# Editing a minibinder against a bacterial Pleckstrin homology domain

The starting design is an 87-residue minibinder that lays one strand and one helix against its target, a bacterial Pleckstrin homology domain-containing protein from Humibacillus sp. DSM 29435. All structures and binding outcomes here are computed, and none is measured.

Target sequence: MDRVGDVLTDDEDLVAIVATFQRLIAVTSRRLLLLEKSGDYSVIRNNQISSIEVSDGRGQEKFLKIYFGGGLSRTISVPGKRQATAIVSAAAR

Starting binder: MERYVTVFIFIRVSSSVEEVEELLSSIRRIFPGDYTVKYIILKYDENGRVEEVEIRFEAPKSDGTSTKELLRRLAEILLRFLDEVES

A model of the two together, with the target as the first chain:
């Protein structure tokens, strides 16, 4: 039984998936999912995101700092600009 | 109202071309017949190993497969592939 399936609804649209050695990032029409290789996961509802800050990492890597309610934020890394743009665009819908 | 699901798949790896071909075959089996691949981009390192796989495709909303099931199948394929090539 896959925990990812337990958090989604049937009418939710899958928009973007970014996978690395350490995590899988999925954005749907309703939420952003962060699934770690350990099996741990985090869910951020798209309507709770106030802003996303994009910054450069090493090489082509980008960091996304996702701000959500109450001064809280989460930073994730993605391999490049296209992945960052896809996540930001999907989350802003 | 959208009639298509647009999916970007981005994978950062260190793998052989043969391993990537197996991955692409597995992904294709999830989306039989009714999807449109917009592009597949492979980036190679200096040693000829595949460093990055980028896929964009559009699929119509399926009568028989929910978004939940699609994500489950994709996650299994992608995470398994990453585990296999990490070693």
């Amino acid at each position: 039984m896959d925990r990812v399936g337990d958090v989604l609804t049937d009418d939710e649209d899958l928009v973007a998936i970014v996978a690395t050695f350490q995590r899988l990032i999925a954005v749907t029409s309703r939420r952003l999912l962060l699934l770690e290789k350990s099996g741990d996961y985090s869910v951020i509802r798209n309507n709770q995101i106030s802003s996303i800050e994009v910054s450069d990492g090493r090489g082509q890597e980008k960091f996304l700092k996702i701000y959500f309610g109450g001064g809280l934020s989460r930073t994730i890394s993605v391999p490049g600009k296209r992945q960052a743009t896809a996540i930001v665009s999907a989350a802003a819908r | 109202m959208e009639r298509y699901v647009t999916v970007f798949i981005f994978i950062r790896v260190s793998s052989s071309v043969e391993e990537v071909e197996e991955l692409l075959s597995s992904i294709r089996r999830i989306f039989p017949g009714d999807y449109t691949v917009k592009y597949i981009i492979l980036k190679y390192d200096e040693n000829g190993r595949v460093e990055e796989v980028e896929i964009r495709f559009e699929a119509p909303k399926s009568d028989g497969t929910s978004t939940k099931e699609l994500l489950r199948r994709l996650a299994e394929i992608l995470l398994r592939f990453l585990d296999e090539v990490e070693s």

Binder strand 1 pairs with a target strand, with backbone hydrogen bonds from F8 and F10 to target I17 and A19. Binder helix 2 sets L71, L74, L78 and L82 along a hydrophobic surface formed by target V4, I17, A19, F21 and A26. Early in that helix, T67 hydrogen-bonds to the backbone of target E12. Salt bridges include binder E54 to target R82 and binder D83 to target K37.

Every edit is on the binder. Each variant is made from, and compared with, the best design so far, called the working design.

## L to N at position 71, L to Y at 78, L to I at 79

This variant is predicted to bind more weakly and is dropped. Binder L71 normally rests on target V4, I17 and A26, and L78 on target A19. A polar asparagine and a bulky tyrosine may suit that surface poorly, but the variant cannot be placed reliably on the target, so its contacts are unknown.

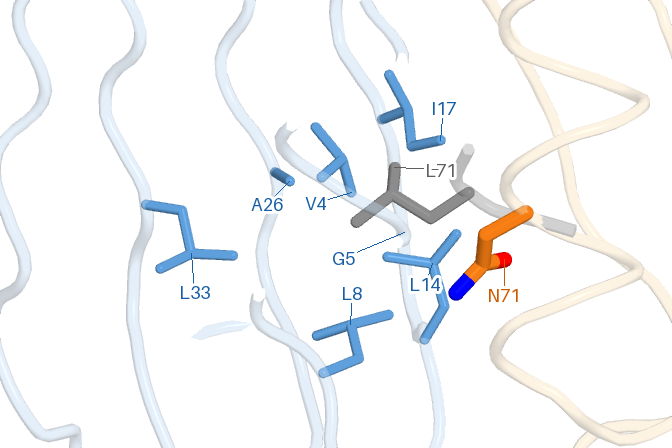
L to N at position 71, with the old side chain gray, the new one orange and target residues, including V4, I17 and A26, blue. Each close-up shows one of several predicted models, with close polar atoms joined by dashes; the text counts only contacts that most of the models share.

## V to M at position 7

Predicted affinity is higher, and this becomes the working design. The valine in strand 1 has no consistent target contact, whereas methionine lies across target L14, V15, A16 and I17. Its longer, flexible side chain probably adds hydrophobic packing beside the paired strands.

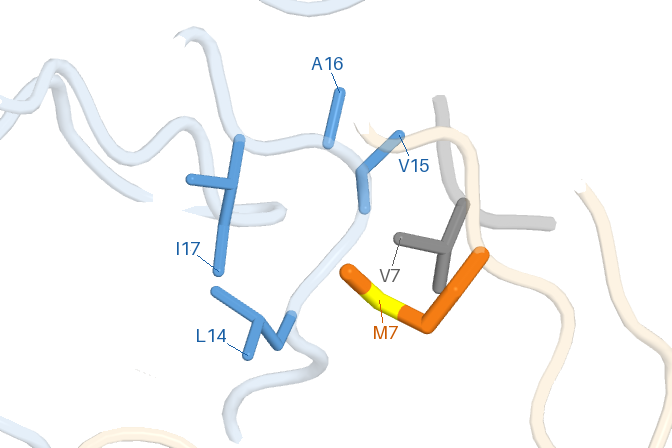
V to M at position 7, beside target L14, V15, A16 and I17.

## F to L at position 10

The edit is computed to be favorable and is kept. Backbone hydrogen bonds to target I17 and A19 remain, while side-chain packing shifts from target V18, Q83 and A86 to R82. Neighboring binder F8 gains contact with target A16 and A86, so the smaller leucine may let the strand settle more comfortably.

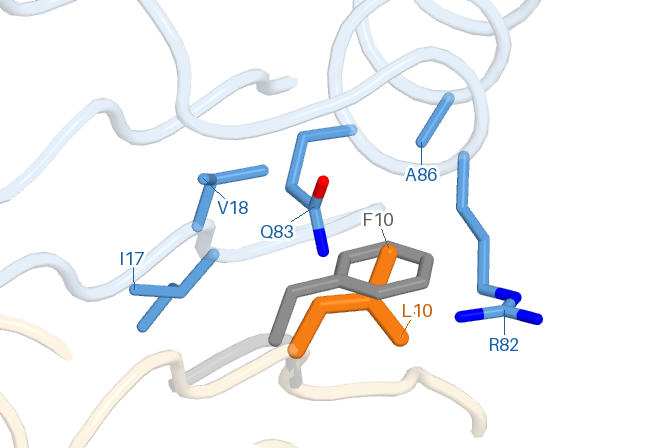
F to L at position 10, near target V18, R82, Q83 and A86.

## K to A at position 68, L to G at 74, L to I at 79

Predicted affinity is far lower, so the working design stands. The original helix residues touch the target at G5 and L8 (position 68), I17 (74), and M1, L24 and K37 (79). The variant has no trustworthy bound structure. Glycine could both remove packing and loosen the helix, but its effect is not isolated.

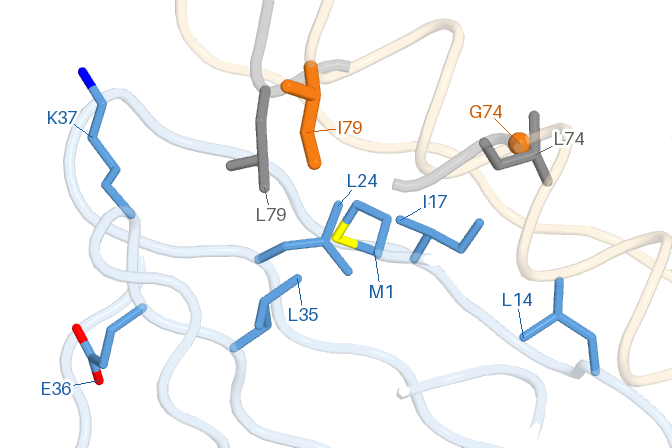
L to I at position 79 and L to G at 74, with target I17, L24 and K37.

## E to D at position 52

This edit is computed to be unfavorable and is discarded. In strand 3, binder E52 forms a salt bridge with target R82 and a hydrogen bond with target Q83. Aspartate only grazes the latter. The charge is unchanged, so shorter reach is the likely problem.

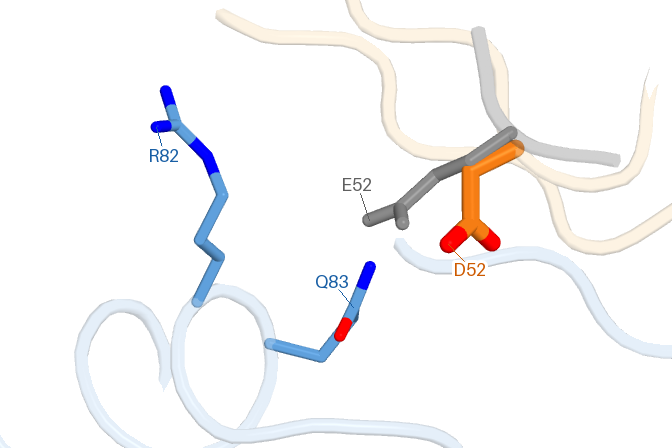
E to D at position 52, facing target R82 and Q83.

## M to V at position 7, K to G at 68, L to W at 79

The combination is predicted to bind more tightly, and all three edits carry forward. Position 7 returns to valine and touches only target L14, while G68 gives up most of lysine's packing on target G5 and L8. Position 79 trades target M1 for R23 and E36, retaining L24 and K37. Tryptophan's broad ring can cover the nonpolar stems of those charged residues and may outweigh the losses, though no edit can be credited alone.

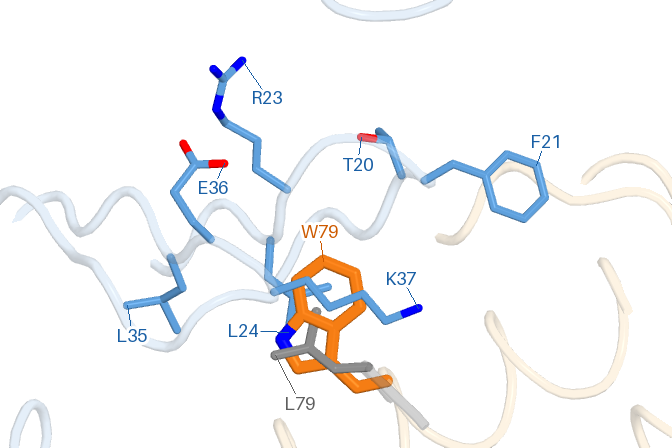
L to W at position 79, against target R23, L24, E36 and K37.

## R to H at position 12, D to A at 34, T to Q at 67

Here predicted affinity is lower, and nothing is kept. Binder H12 still pairs with target A19 but lacks arginine's hydrogen bond to the target P79 backbone. Position 34 has no regular target contact either way. Binder Q67 bonds to the backbone of target L14 instead of E12, which may disturb how the helix meets that loop.

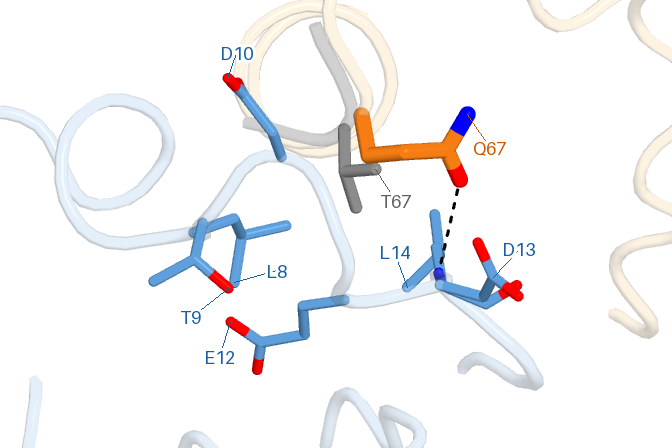
T to Q at position 67, beside target E12, D13 and L14.

## F to L at position 8, R to N at 72, E to N at 86

Together these are computed to be favorable, giving a new working design. Binder L8 preserves the strand pairing and packing on target A16, and N86 still touches target F21. Position 72 changes most: arginine rests on target D2, whereas asparagine touches target R3 and hydrogen-bonds to target D6 and the G5 backbone. Those bonds are a plausible, unisolated source of the gain.

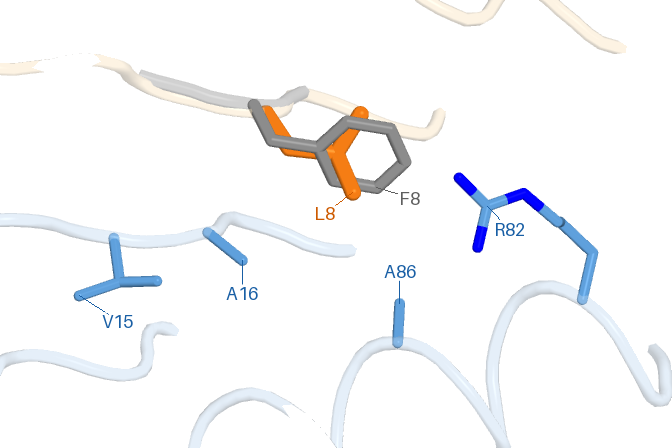
F to L at position 8, near target V15, A16, R82 and A86.

## V to Y at position 13, T to R at 67, W to V at 79

The variant is predicted to bind far more weakly and is set aside. Binder Y13 makes new contacts with target T20 and F21. However, R67 replaces threonine's hydrogen bond and loop packing with a salt bridge to target D13, and V79 reaches only target L24. The losses along the helix probably exceed what tyrosine adds.

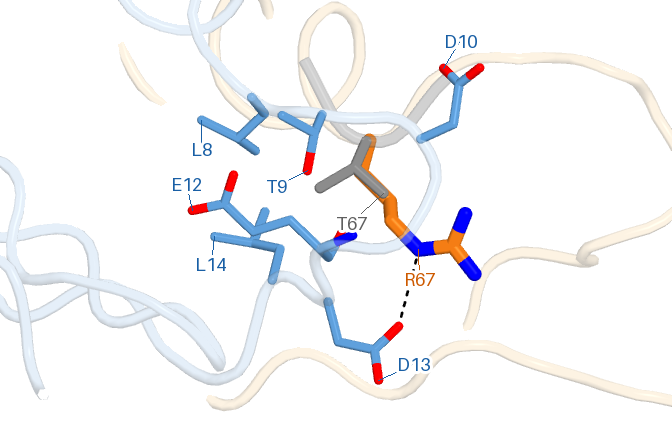
T to R at position 67, with target E12, D13 and L14.

## E to Q at position 2, R to L at 12, W to Y at 79

This set is computed to be unfavorable and is not adopted. Position 2 has no lasting target contact, and binder L12 keeps arginine's contacts while adding target Q83. Binder Y79 retains tryptophan's packing partners and adds hydrogen bonds to the target backbone. Binder L10 leaves target R82, but the contacts do not clearly explain the result.

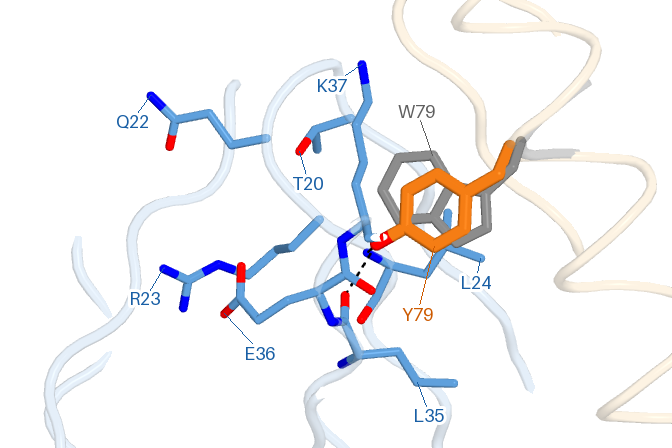
W to Y at position 79, among target R23, L24, L35, E36 and K37.

## T to Q at position 67

On its own, this edit lowers predicted affinity, so threonine stays. Glutamine again moves the hydrogen bond from the backbone of target E12 to L14, and binder L8 loses its pairing with target V15. The longer side chain seems to fit this loop only by disturbing the adjacent strand.

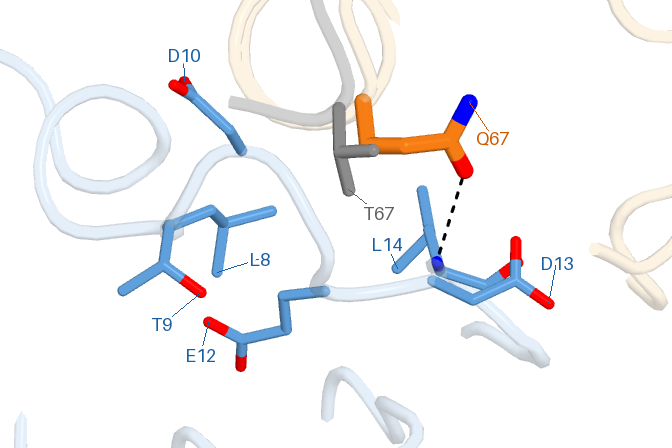
T to Q at position 67, next to target E12, D13 and L14.

## E to D at position 54

The edit is computed to be strongly unfavorable and is dropped. Both acids in this strand 3 position form a salt bridge with target R82. Elsewhere, contacts rearrange, with binder V7 leaving target L14 and L10 leaving target V18. Holding the bridge with a shorter side chain may shift the binder, although the size of the penalty is hard to explain.

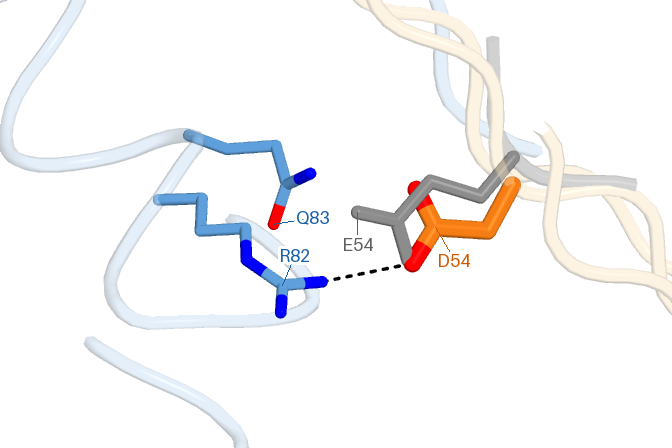
E to D at position 54, near target R82 and Q83, with the old binder overlaid on the new pose.

## R to H at position 12

Predicted affinity is about the same, and the working design keeps arginine. Both residues pair with target A19 through the backbone and lean on target P79. Neither interaction appears to need arginine's length or charge.

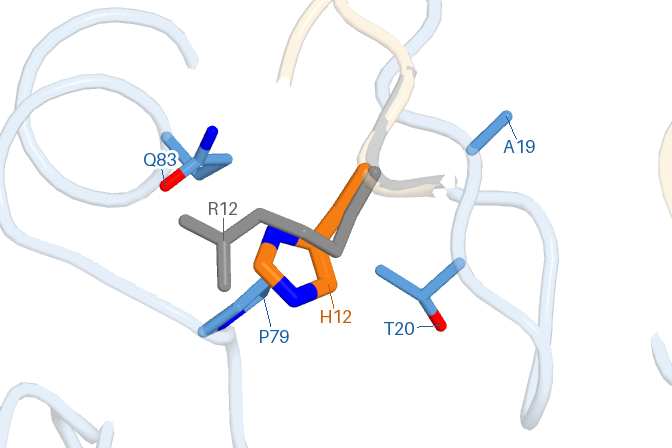
R to H at position 12, near target A19 and P79.

## L to Y at position 8, E to L at 54, T to V at 67

This variant is predicted to bind much more weakly and is discarded. Binder Y8 keeps the strand pairing but leaves target A16, and L54 cannot form the salt bridge to target R82. Binder V67 packs like threonine but lacks the hydroxyl that bonds to target E12. The lost polar interactions are likely contributors.

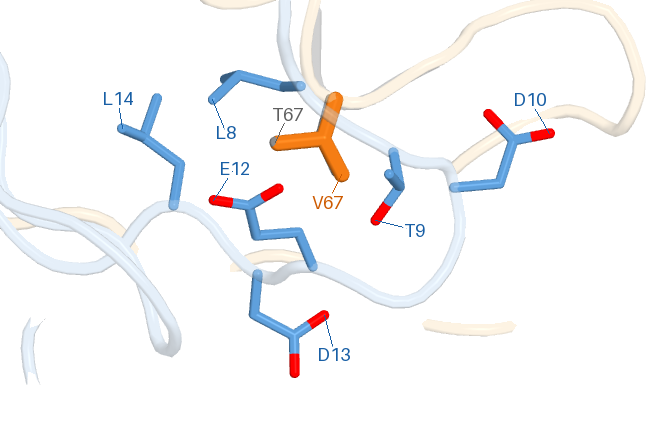
T to V at position 67, against target E12, D13 and L14.

## L to I at position 78

Predicted affinity is lower, so leucine remains. Isoleucine keeps the contact with target I17 and adds target L24, while binder V5 and L8 lose packing on target D13 and A16. Branching close to the backbone is less comfortable in a helix and may alter how the binder sits.

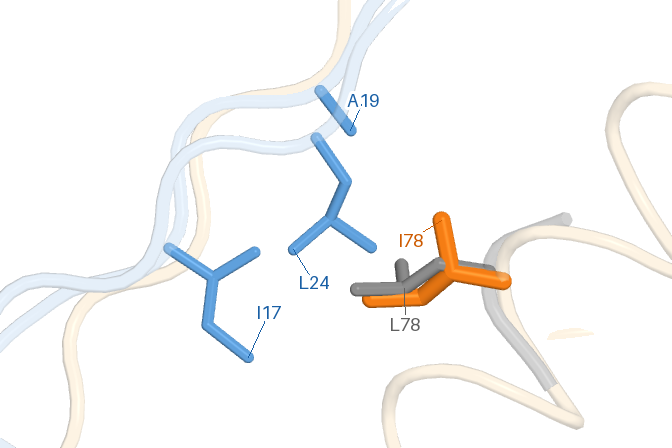
L to I at position 78, over target I17, A19 and L24.

## R to H at position 12, I to V at 30, G to L at 64

The variant is predicted to bind more tightly and becomes the working design. Histidine keeps arginine's contacts, and positions 30 (helix 1) and 64 (a loop) make no persistent target contact before or after. Yet binder L71 gains target I17, and L78 and L82 gain target A19. Since histidine alone was neutral, the other edits may help indirectly by reseating helix 2.

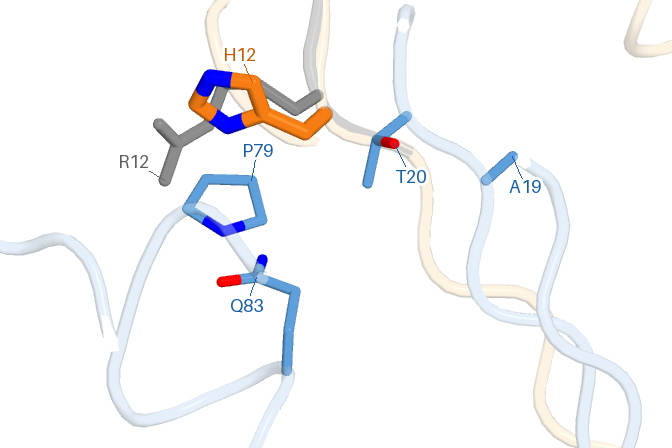
R to H at position 12, with target A19, T20, P79 and Q83.

## L to E at position 8, S to A at 15, N to R at 72

These edits are computed to be unfavorable and are left behind. Binder E8 still pairs through its backbone but no longer covers target A16, a nonpolar partner ill suited to a charge. Binder R72 returns to target D2, surrendering asparagine's hydrogen bonds to target G5 and D6. Either loss could matter, while position 15 stays out of the interface.

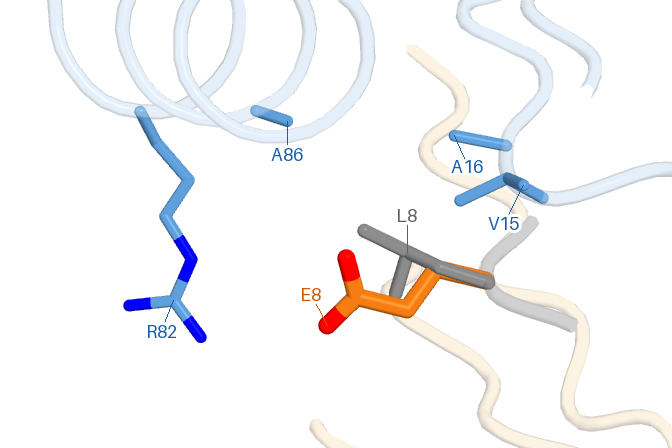
L to E at position 8, beside target V15, A16, R82 and A86.

## V to I at position 5, T to Q at 67, N to A at 86

Predicted affinity is much lower, and the working design is unchanged. Binder I5 loses valine's contact with target D13, Q67 again abandons target E12, and A86 still touches target F21. The salt bridge from binder R3 to target D13 also disappears. Glutamine was unfavorable alone, and further disruption at the same target loop may compound it.

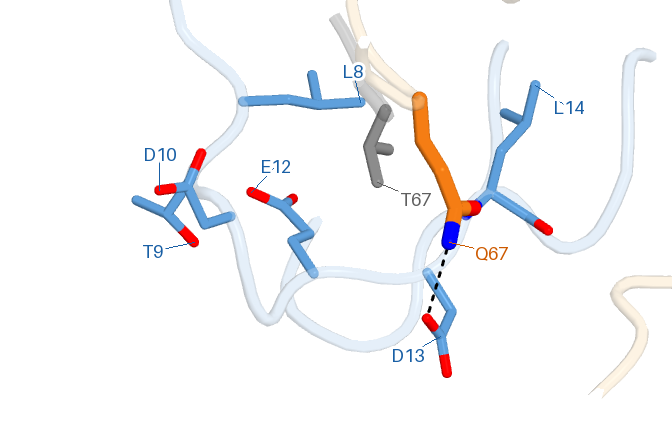
T to Q at position 67, near target D10, E12, D13 and L14.

## E to T at position 52

The edit is computed to be roughly neutral and is not carried forward. Glutamate hydrogen-bonds to target Q83, which threonine hardly reaches. When aspartate was tried, binder E52 also held a salt bridge to target R82. That bridge is now absent, which may explain why shortening the side chain costs little here.

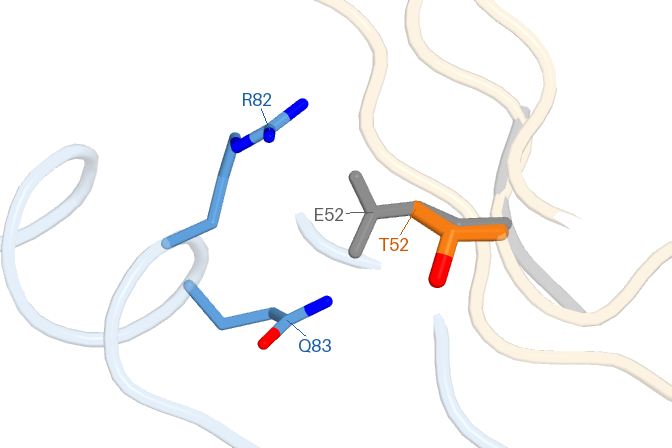
E to T at position 52, opposite target R82 and Q83.

## The final design and what this target wants

The best design is the variant that adds H12, V30 and L64 to the earlier retained L8, L10, G68, N72, W79 and N86. Its predicted affinity is far higher than the starting design's, and its interface is modelled with confidence.

Final binder: MERYVTVLILIHVSSSVEEVEELLSSIRRVFPGDYTVKYIILKYDENGRVEEVEIRFEAPKSDLTSTGELLNRLAEILWRFLDEVNS

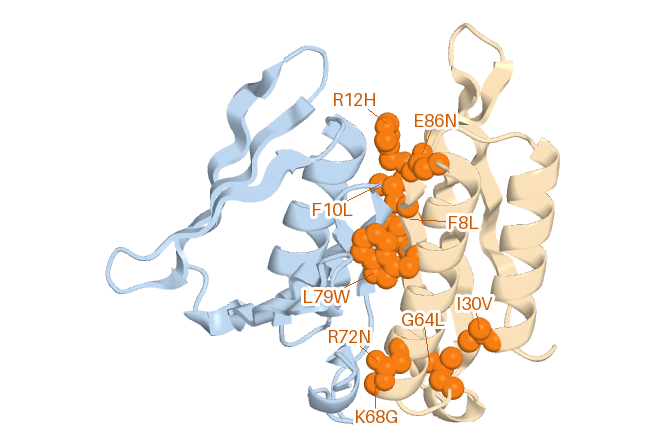
The final complex, with the target pale blue, the binder pale orange and side chains that differ from the start as orange spheres.

The predictions favor a binder strand whose positions 8, 10 and 12 pair with the backbone of target V15, I17 and A19. Leucine suits 8 and 10, while 12 accepts arginine or histidine. Along helix 2, they favor leucines at 71, 74, 78 and 82 over the hydrophobic surface and tryptophan at 79 against target R23, L24, E36 and K37. Much of that evidence comes from combined edits, and 82 was never varied.

At polar sites, the predictions favor a precise reach: T67 for the target E12 backbone, E54 for target R82 and probably N72 for target G5 and D6. They argue against replacing T67, shortening E54, using isoleucine at 78, or putting small or polar residues on the helix's hydrophobic face. Extra contacts alone do not guarantee higher predicted affinity, so check that both strand and helix stay seated after an edit.